# A minibinder for a Frankiaceae DUF732 domain-containing protein

The starting design is an 80-residue helical minibinder that lays its second and third helices against a mostly helical site on a DUF732 domain-containing protein from Frankiaceae. All structures and effects here come from computational predictions assessed at the interface, not from measurements.

Target: MPASPTADSGDAADTGDAADTSTYVSQFRRQFPDLAEGKTDAQILSDGEADCSDMAASWKMVTPSMGQRYSLGSSTADQAVLYNIALLDMFALCPAR

Starting binder: QISKEIEEYLKEKIEALKKRDPNEVVVEFNNRIPDLIEKYLKEKGELTNENFFRILKKVGTRFYIALMKTRREKALAAAQ

Co-folded model of the target and the binder:
């Protein structure tokens, strides 16, 4: 039986459905450096996966749980950050289903 | 495939990225697109979590690609 971790950095299939964790982490660090400070790649991915779960449960792009997760509030600037995170989540991390 | 209403909205917002502050457009897009998808799927009697997120990811991916392209072009222009 193949080992569970064998495909962690496999070819980026052009299906558009597969998670691209390398792209997600690099873009998260580039776009949100203050939020990425002090976090490992695994922590960034874990937070993103939690975002995906929140969106699936709520049918919304941004939820109060996401605000709590990233310590961002209701200001226009904080909300814009959350909305940009949600777009990156959808693009690179969240499954089509 | 997605409805004509959703397709036209997506194209409108992609064009808006070129003319307006991208963060304003992102907020507008994220706030409106779930409602449009829900409306479409409700009208077809196909509103399920699976169908909603299938469309959301397709539309969101197209918007995100356009957003990153616009941000890259604006950053390049500012550096010159």
């Amino acid at each position: 039986m193949p080992a569970s971790p064998t495909a962690d950095s496999g070819d980026a299939a052009d299906t558009g459905d597969a998670a691209d964790t390398s792209t997600y982490v690099s873009q998260f660090r580039r776009q949100f450096p203050d939020l990425a400070e002090g976090k490992t790649d695994a922590q960034i991915l874990s937070d993103g996966e939690a975002d995906c779960s929140d969106m699936a449960a709520s049918w919304k792009m941004v939820t109060p749980s996401m605000g709590q997760r990233y310590s961002l509030g209701s200001s226009t600037a904080d909300q814009a950050v959350l909305y940009n995170i949600a777009l990156l989540d959808m693009f690179a991390l969240c499954p089509a289903r | 495939q997605i409805s004509k209403e959703i397709e036209e909205y997506l194209k409108e917002k992609i064009e808006a990225l070129k003319k307006r502050d991208p963060n304003e457009v992102v907020v507008e897009f994220n706030n409106r697109i779930p409602d449009l998808i829900e409306k479409y799927l409700k009208e077809k009697g196909e509103l399920t979590n699976e169908n909603f997120f299938r469309i959301l990811k397709k539309v969101g991916t197209r918007f995100y690609i356009a957003l990153m392209k616009t941000r890259r072009e604006k950053a390049l222009a500012a550096a010159q």

Binder helix 2 lies along target Ala80, Tyr83, Asn84 and Leu87. Helix 3 runs from target Trp59 past Met90 and Phe91 to Gln31, also touching the loop from Cys94 to Arg97. Every mutation is in the binder, and each variant is built on and compared with the incumbent, the best design so far.

## Along helix 3

Q: Binder Asn49 hydrogen-bonds to the target's Ala56 backbone and touches Trp59, while Tyr64 hydrogen-bonds to target Gln31 and rests on Leu87, Leu88 and Phe91. Does binding get worse or better with N49I+Y64L?

A: Much worse, the prediction says, with no reliable pose. Neither new side chain can hydrogen-bond, which may matter, but their effects cannot be separated.

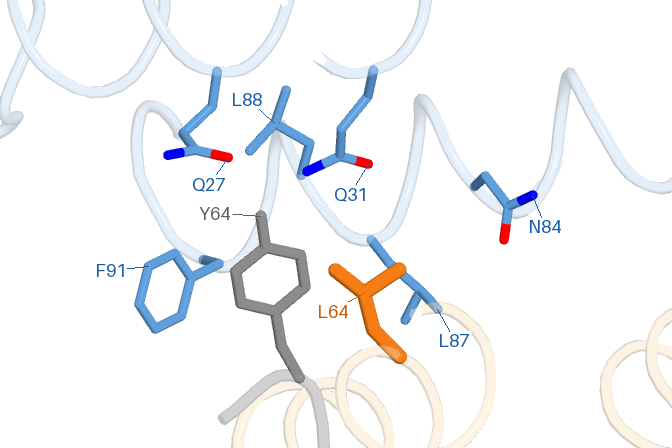
Y64L near target Gln31, Leu87, Leu88 and Phe91, with the old side chain gray, the new one orange and target residues blue. Here and below, any dashes link polar atoms that lie close in one sampled model; the text counts only contacts that most of the models share.

Q: Briefly: Y64W alone, replacing that same tyrosine, and binding?

A: It impairs predicted binding. Tryptophan keeps the hydrophobic contacts and reaches target Gln27, but loses the bond to Gln31. Extra ring surface apparently cannot replace a well-placed hydroxyl.

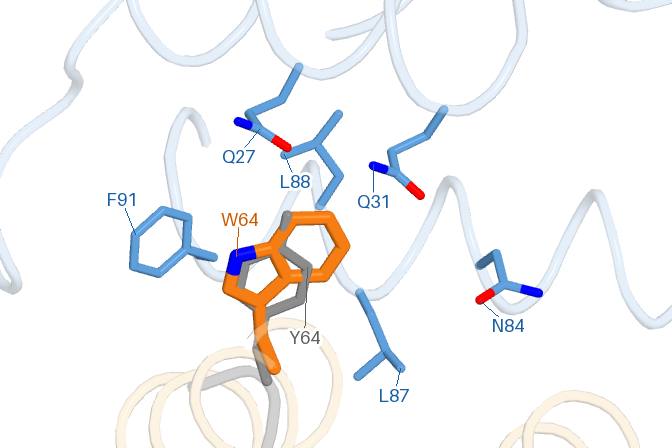
Y64W beside target Gln27, Gln31, Leu87, Leu88 and Phe91.

Q: Binder Lys57 lies against target Met90 and Ala96 and hydrogen-bonds to the backbone of Met90 and Cys94. Give me a call on K57M: keep, cut, or indifferent?

A: Cut; predicted binding worsens sharply, and the placement becomes uncertain. Methionine has similar length but lacks the amino group that probably engages those backbone carbonyls.

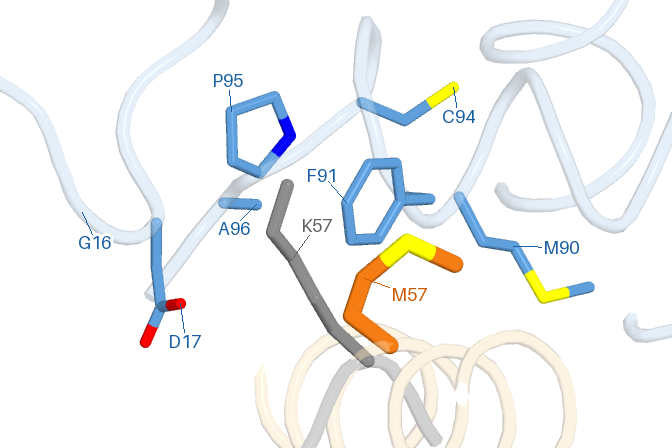
K57M near target Met90, Cys94, Pro95 and Ala96.

## Helix 2 and the ends of helix 3

Q: Binder Val26 sits against target Tyr83 and Leu87. Is binding worse or better with V26Y?

A: Far worse, most likely. No dependable pose emerges, perhaps because the ring is too large for the space between the helices.

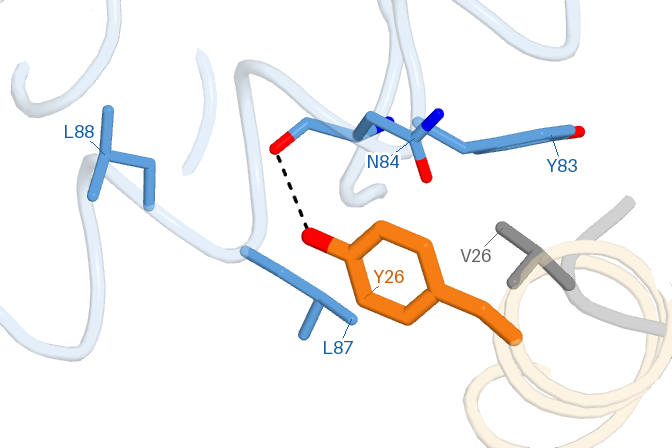
V26Y beside target Tyr83, Asn84 and Leu87.

Q: Binder Asn49 bonds to the target's Ala56 backbone, and Arg54 makes a backbone-to-backbone hydrogen bond with target Ala96. What does N49Y+R54H do to binding?

A: It greatly impairs predicted binding, leaving no trustworthy pose. Histidine could in principle keep a backbone bond, which casts suspicion on the bulky Tyr49, but neither mutation is isolated.

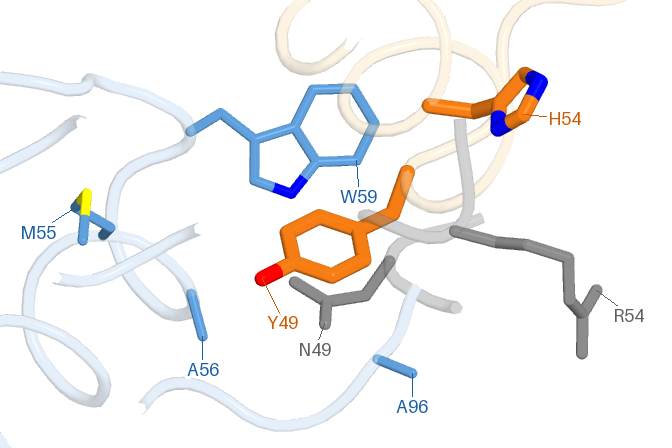
N49Y+R54H with target Ala56, Trp59 and Ala96.

Q: Binder Arg71 hydrogen-bonds to target Asn84. Keep, cut, or indifferent on R71Y?

A: Cut; modelled binding worsens. Tyrosine only grazes target Ala80 and Asn84. Binder Asn23 also loses its bond to Asn84, Val26 leaves target Leu87, and Val27 shifts from target Ala80 to Gln79. Arginine's flexible polar reach may help hold helix 2 in place.

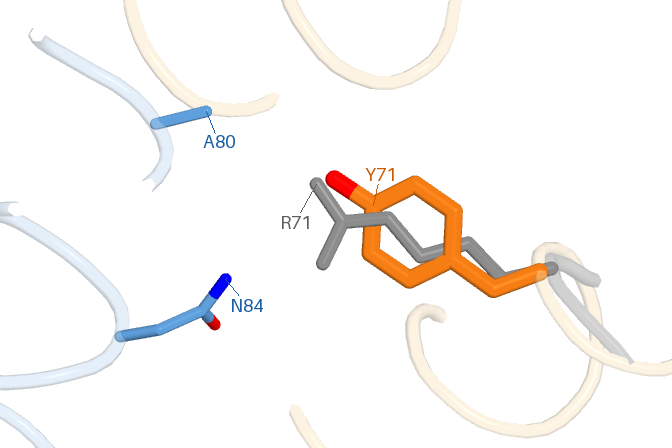
R71Y near target Ala80 and Asn84, with the old binder laid onto the new pose.

## Around target Trp59 and Met90

Q: Binder Phe52 rests on target Trp59. Does binding get worse or better with F52E?

A: Much better, most likely, and this becomes the incumbent. Glu52 has no stable target contact. Binder Leu47 and Phe53 leave target Trp59, Asn49 loses its bond to target Ala56, and Phe53 gains target Cys94. These contacts do not explain the gain, though removing the ring may let the helix settle differently.

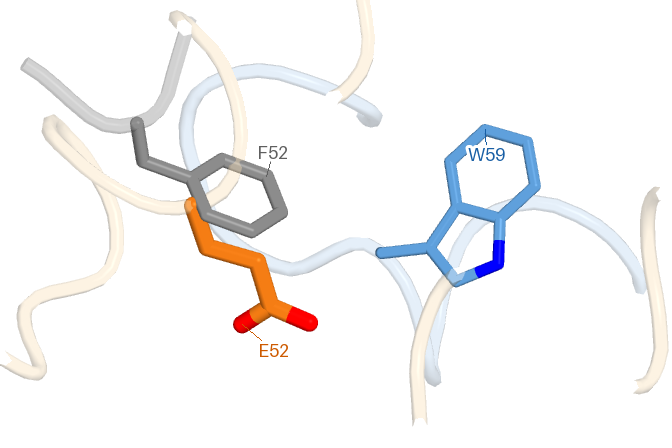
F52E beside target Trp59.

Q: Binder Phe53 now nestles against target Met55, Ala56, Met90 and Cys94. Briefly: F53M and binding?

A: It severely impairs predicted binding. Methionine loses target Cys94, and binder Val27 leaves target Ala80. Binder Asn30 gains contacts with target Tyr83 and Leu87, and Leu47 with Trp59, without compensating. This hollow seems to favor a broad, rigid ring.

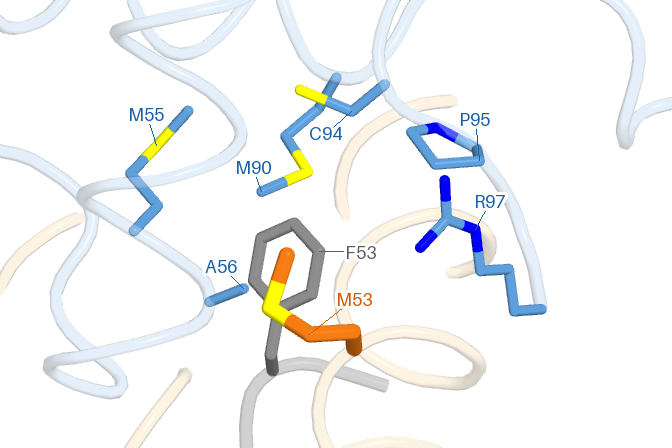
F53M among target Met55, Ala56, Met90 and Cys94.

Q: And your call on F53L, replacing the same ring?

A: Cut; predicted binding falls steeply, with no convincing pose. Leucine, like methionine, is hydrophobic, so the ring's size and shape probably matter.

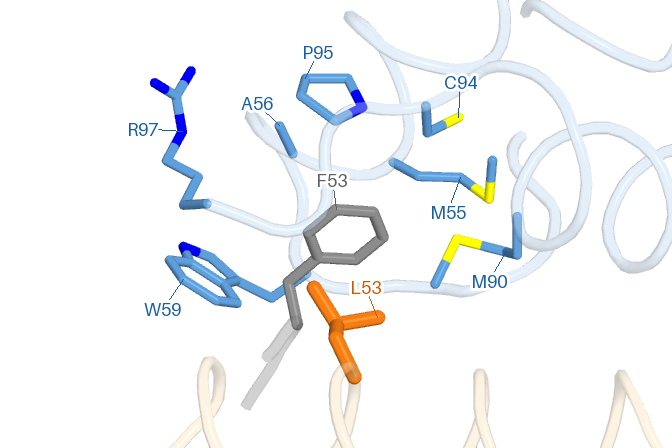
F53L near target Met55, Ala56, Met90 and Cys94.

Q: Binder Leu56 touches target Met90. Is binding worse or better with L56M?

A: Most likely neither, so the incumbent stays. Methionine keeps target Met90 and adds Trp59, suggesting that either flexible hydrophobic side chain suffices.

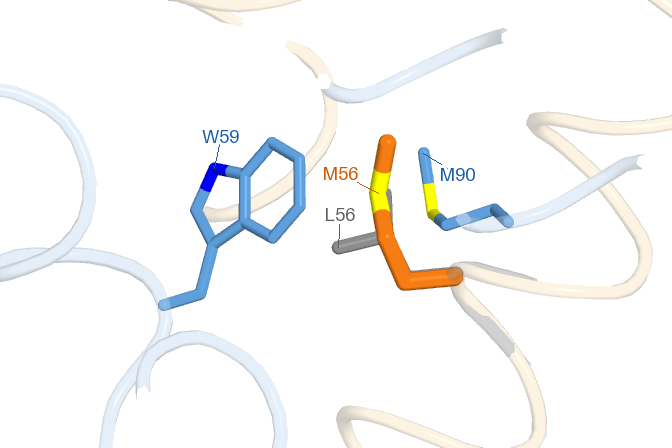
L56M beside target Trp59 and Met90.

## The target helix from Ala80 to Phe91 and its adjoining loop

Q: Binder Val26 contacts target Tyr83 and Leu87, and Leu56 contacts target Met90. Briefly: V26Y+L56I and binding?

A: It strongly impairs predicted binding, and no pose is credible. V26Y did as much by itself earlier, so this says little about isoleucine.

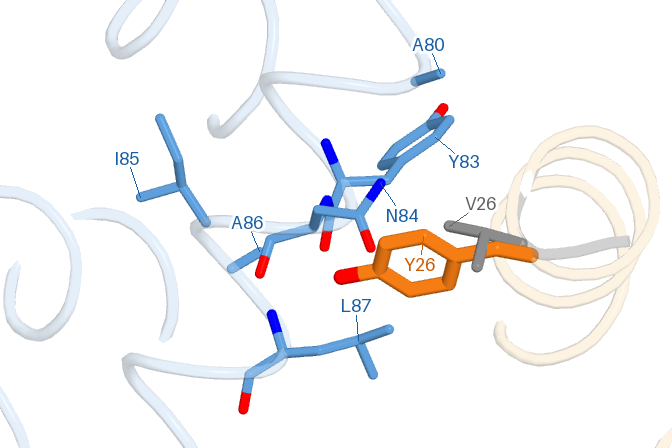
V26Y near target Tyr83, Asn84 and Leu87, with the variant laid onto the earlier design's pose.

Q: In this incumbent, binder Lys57 stretches across target Met90, Cys94, Pro95 and Ala96. Keep, cut, or indifferent on K57N?

A: Cut; computed binding worsens greatly. Asparagine only brushes those residues. With the methionine result, this suggests the site needs both length and a polar, probably charged, tip.

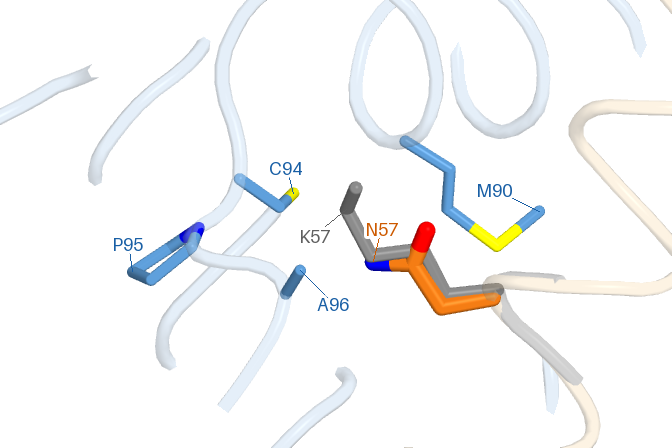
K57N near target Met90, Cys94, Pro95 and Ala96.

Q: Back at binder Val26, against target Tyr83 and Leu87, is binding worse or better with V26N?

A: Far worse, most likely. Asparagine trades that packing for a hydrogen bond to target Asn84, while binder Val27, Phe53 and Leu56 lose target Tyr83, Cys94 and Met90 respectively. The position appears to need something both compact and nonpolar.

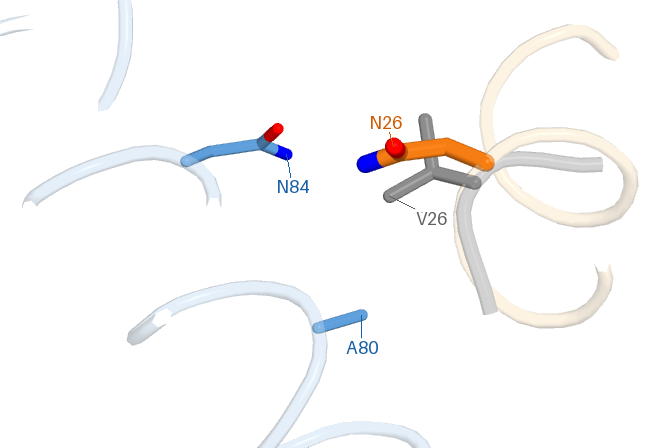
V26N near target Ala80 and Asn84, with the old binder laid onto the new pose.

Q: Binder Val27 lies on target Ala80 and Tyr83. What does V27P do to binding?

A: It badly impairs predicted binding, with the pose unresolved. Proline lacks a backbone NH and probably distorts helix 2.

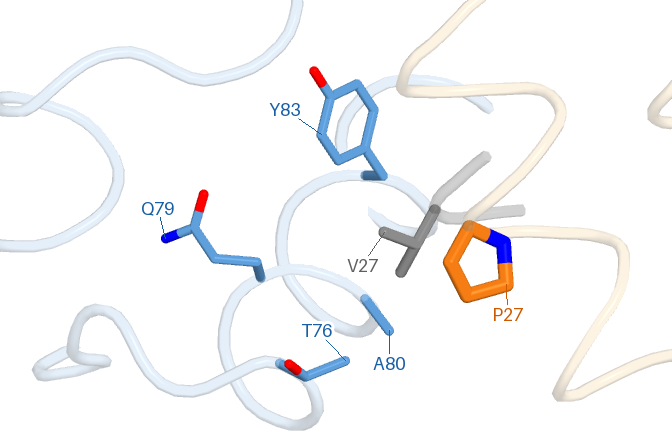
V27P near target Gln79, Ala80 and Tyr83.

Q: Binder Ile6, in helix 1, has no lasting target contact, while Thr61 meets target Phe91. Give me a call on I6E+T61V.

A: Keep; predicted binding improves, making this the incumbent. Glu6 stays off the interface, Val61 still meets target Phe91, and binder Asn30 gains target Trp59. Replacing a hydroxyl with a methyl plausibly suits the aromatic neighbor, but neither mutation can be credited alone.

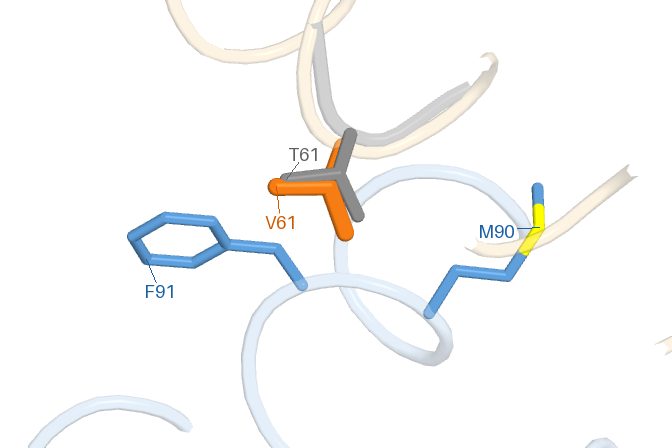
T61V beside target Met90 and Phe91.

Q: Binder Asn30 now touches target Trp59 and Tyr83. Does binding get worse or better with N30L?

A: Better, most likely, and it is carried forward. Leucine keeps both contacts and adds target Leu87. A similarly sized nonpolar side chain probably fits this hydrophobic cluster better than an amide.

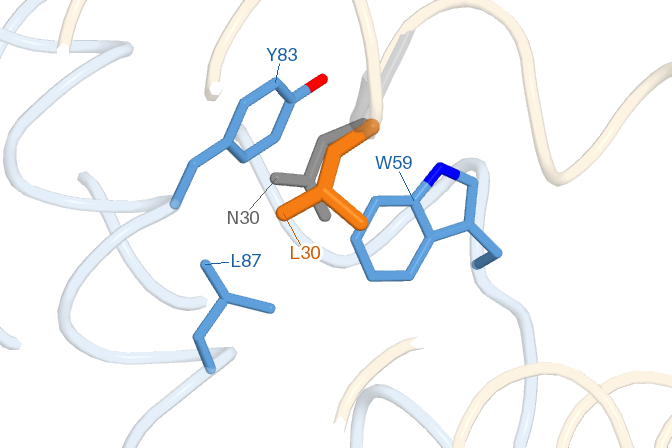
N30L among target Trp59, Tyr83 and Leu87.

## Polar contacts at the rim

Q: Binder Asn49 now touches target Ala57 and bonds to its backbone, while Arg71 bonds to target Asn84. Briefly: N49A+R71Y and binding?

A: It heavily impairs predicted binding, and the model finds no secure pose. R71Y alone hurt less in an earlier design, so losing Asn49 may add damage, though the backgrounds differ.

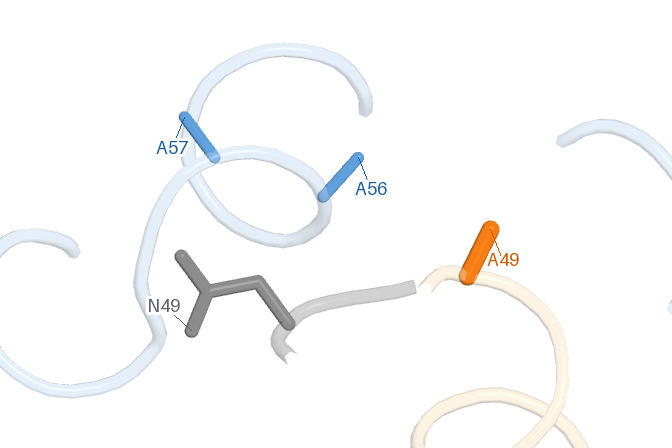
N49A near target Ala56 and Ala57, with the variant laid onto the earlier design's pose.

Q: Binder Asn31 hydrogen-bonds to target Tyr83. Keep, cut, or indifferent on N31D?

A: Indifferent; predicted binding is flat, so Asn31 stays. Aspartate bonds to both target Tyr83 and Gln79, but the cost of stripping water from its charge may offset the added bond.

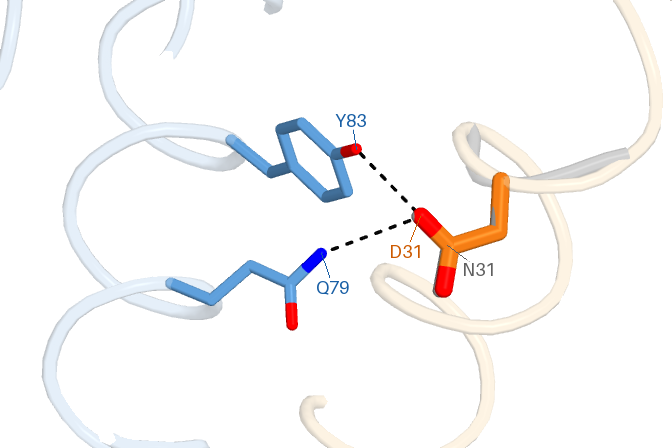
N31D beside target Gln79 and Tyr83.

## What this target wants

The best design carries I6E+N30L+F52E+T61V. It is predicted to bind far better than the start, with a confidently modelled interface.

Final binder: QISKEEEEYLKEKIEALKKRDPNEVVVEFLNRIPDLIEKYLKEKGELTNENEFRILKKVGVRFYIALMKTRREKALAAAQ

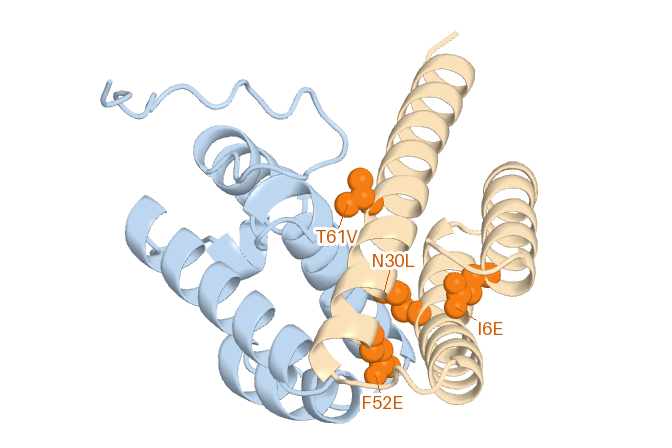
The final complex, with the target pale blue, the binder pale orange and side chains that differ from the start as orange spheres.

The predictions favor a closely fitted hydrophobic center. On the binder, that means compact Val26 against target Tyr83 and Leu87, Leu30 among target Trp59, Tyr83 and Leu87, and aromatic Phe53 against target Met55, Ala56 and Cys94. Binder position 56 accepts leucine or methionine, and Val61 beside target Phe91 is favored at least when paired with Glu6.

Around that center, they favor polar groups with the right reach: binder Lys57 to the target loop's backbone, Tyr64 to target Gln31, and Arg71 to target Asn84. Binder Asn49 looks worth keeping, though it is only changed in pairs, and position 31 accepts asparagine or aspartate.

They argue against bulk or polarity at binder position 26, proline at 27, aliphatic replacements at 53, and a shortened or nonpolar side chain at 57. Added contacts alone are a poor guide: at position 52, the predictions strongly prefer a glutamate with no steady target contact to a phenylalanine resting on target Trp59.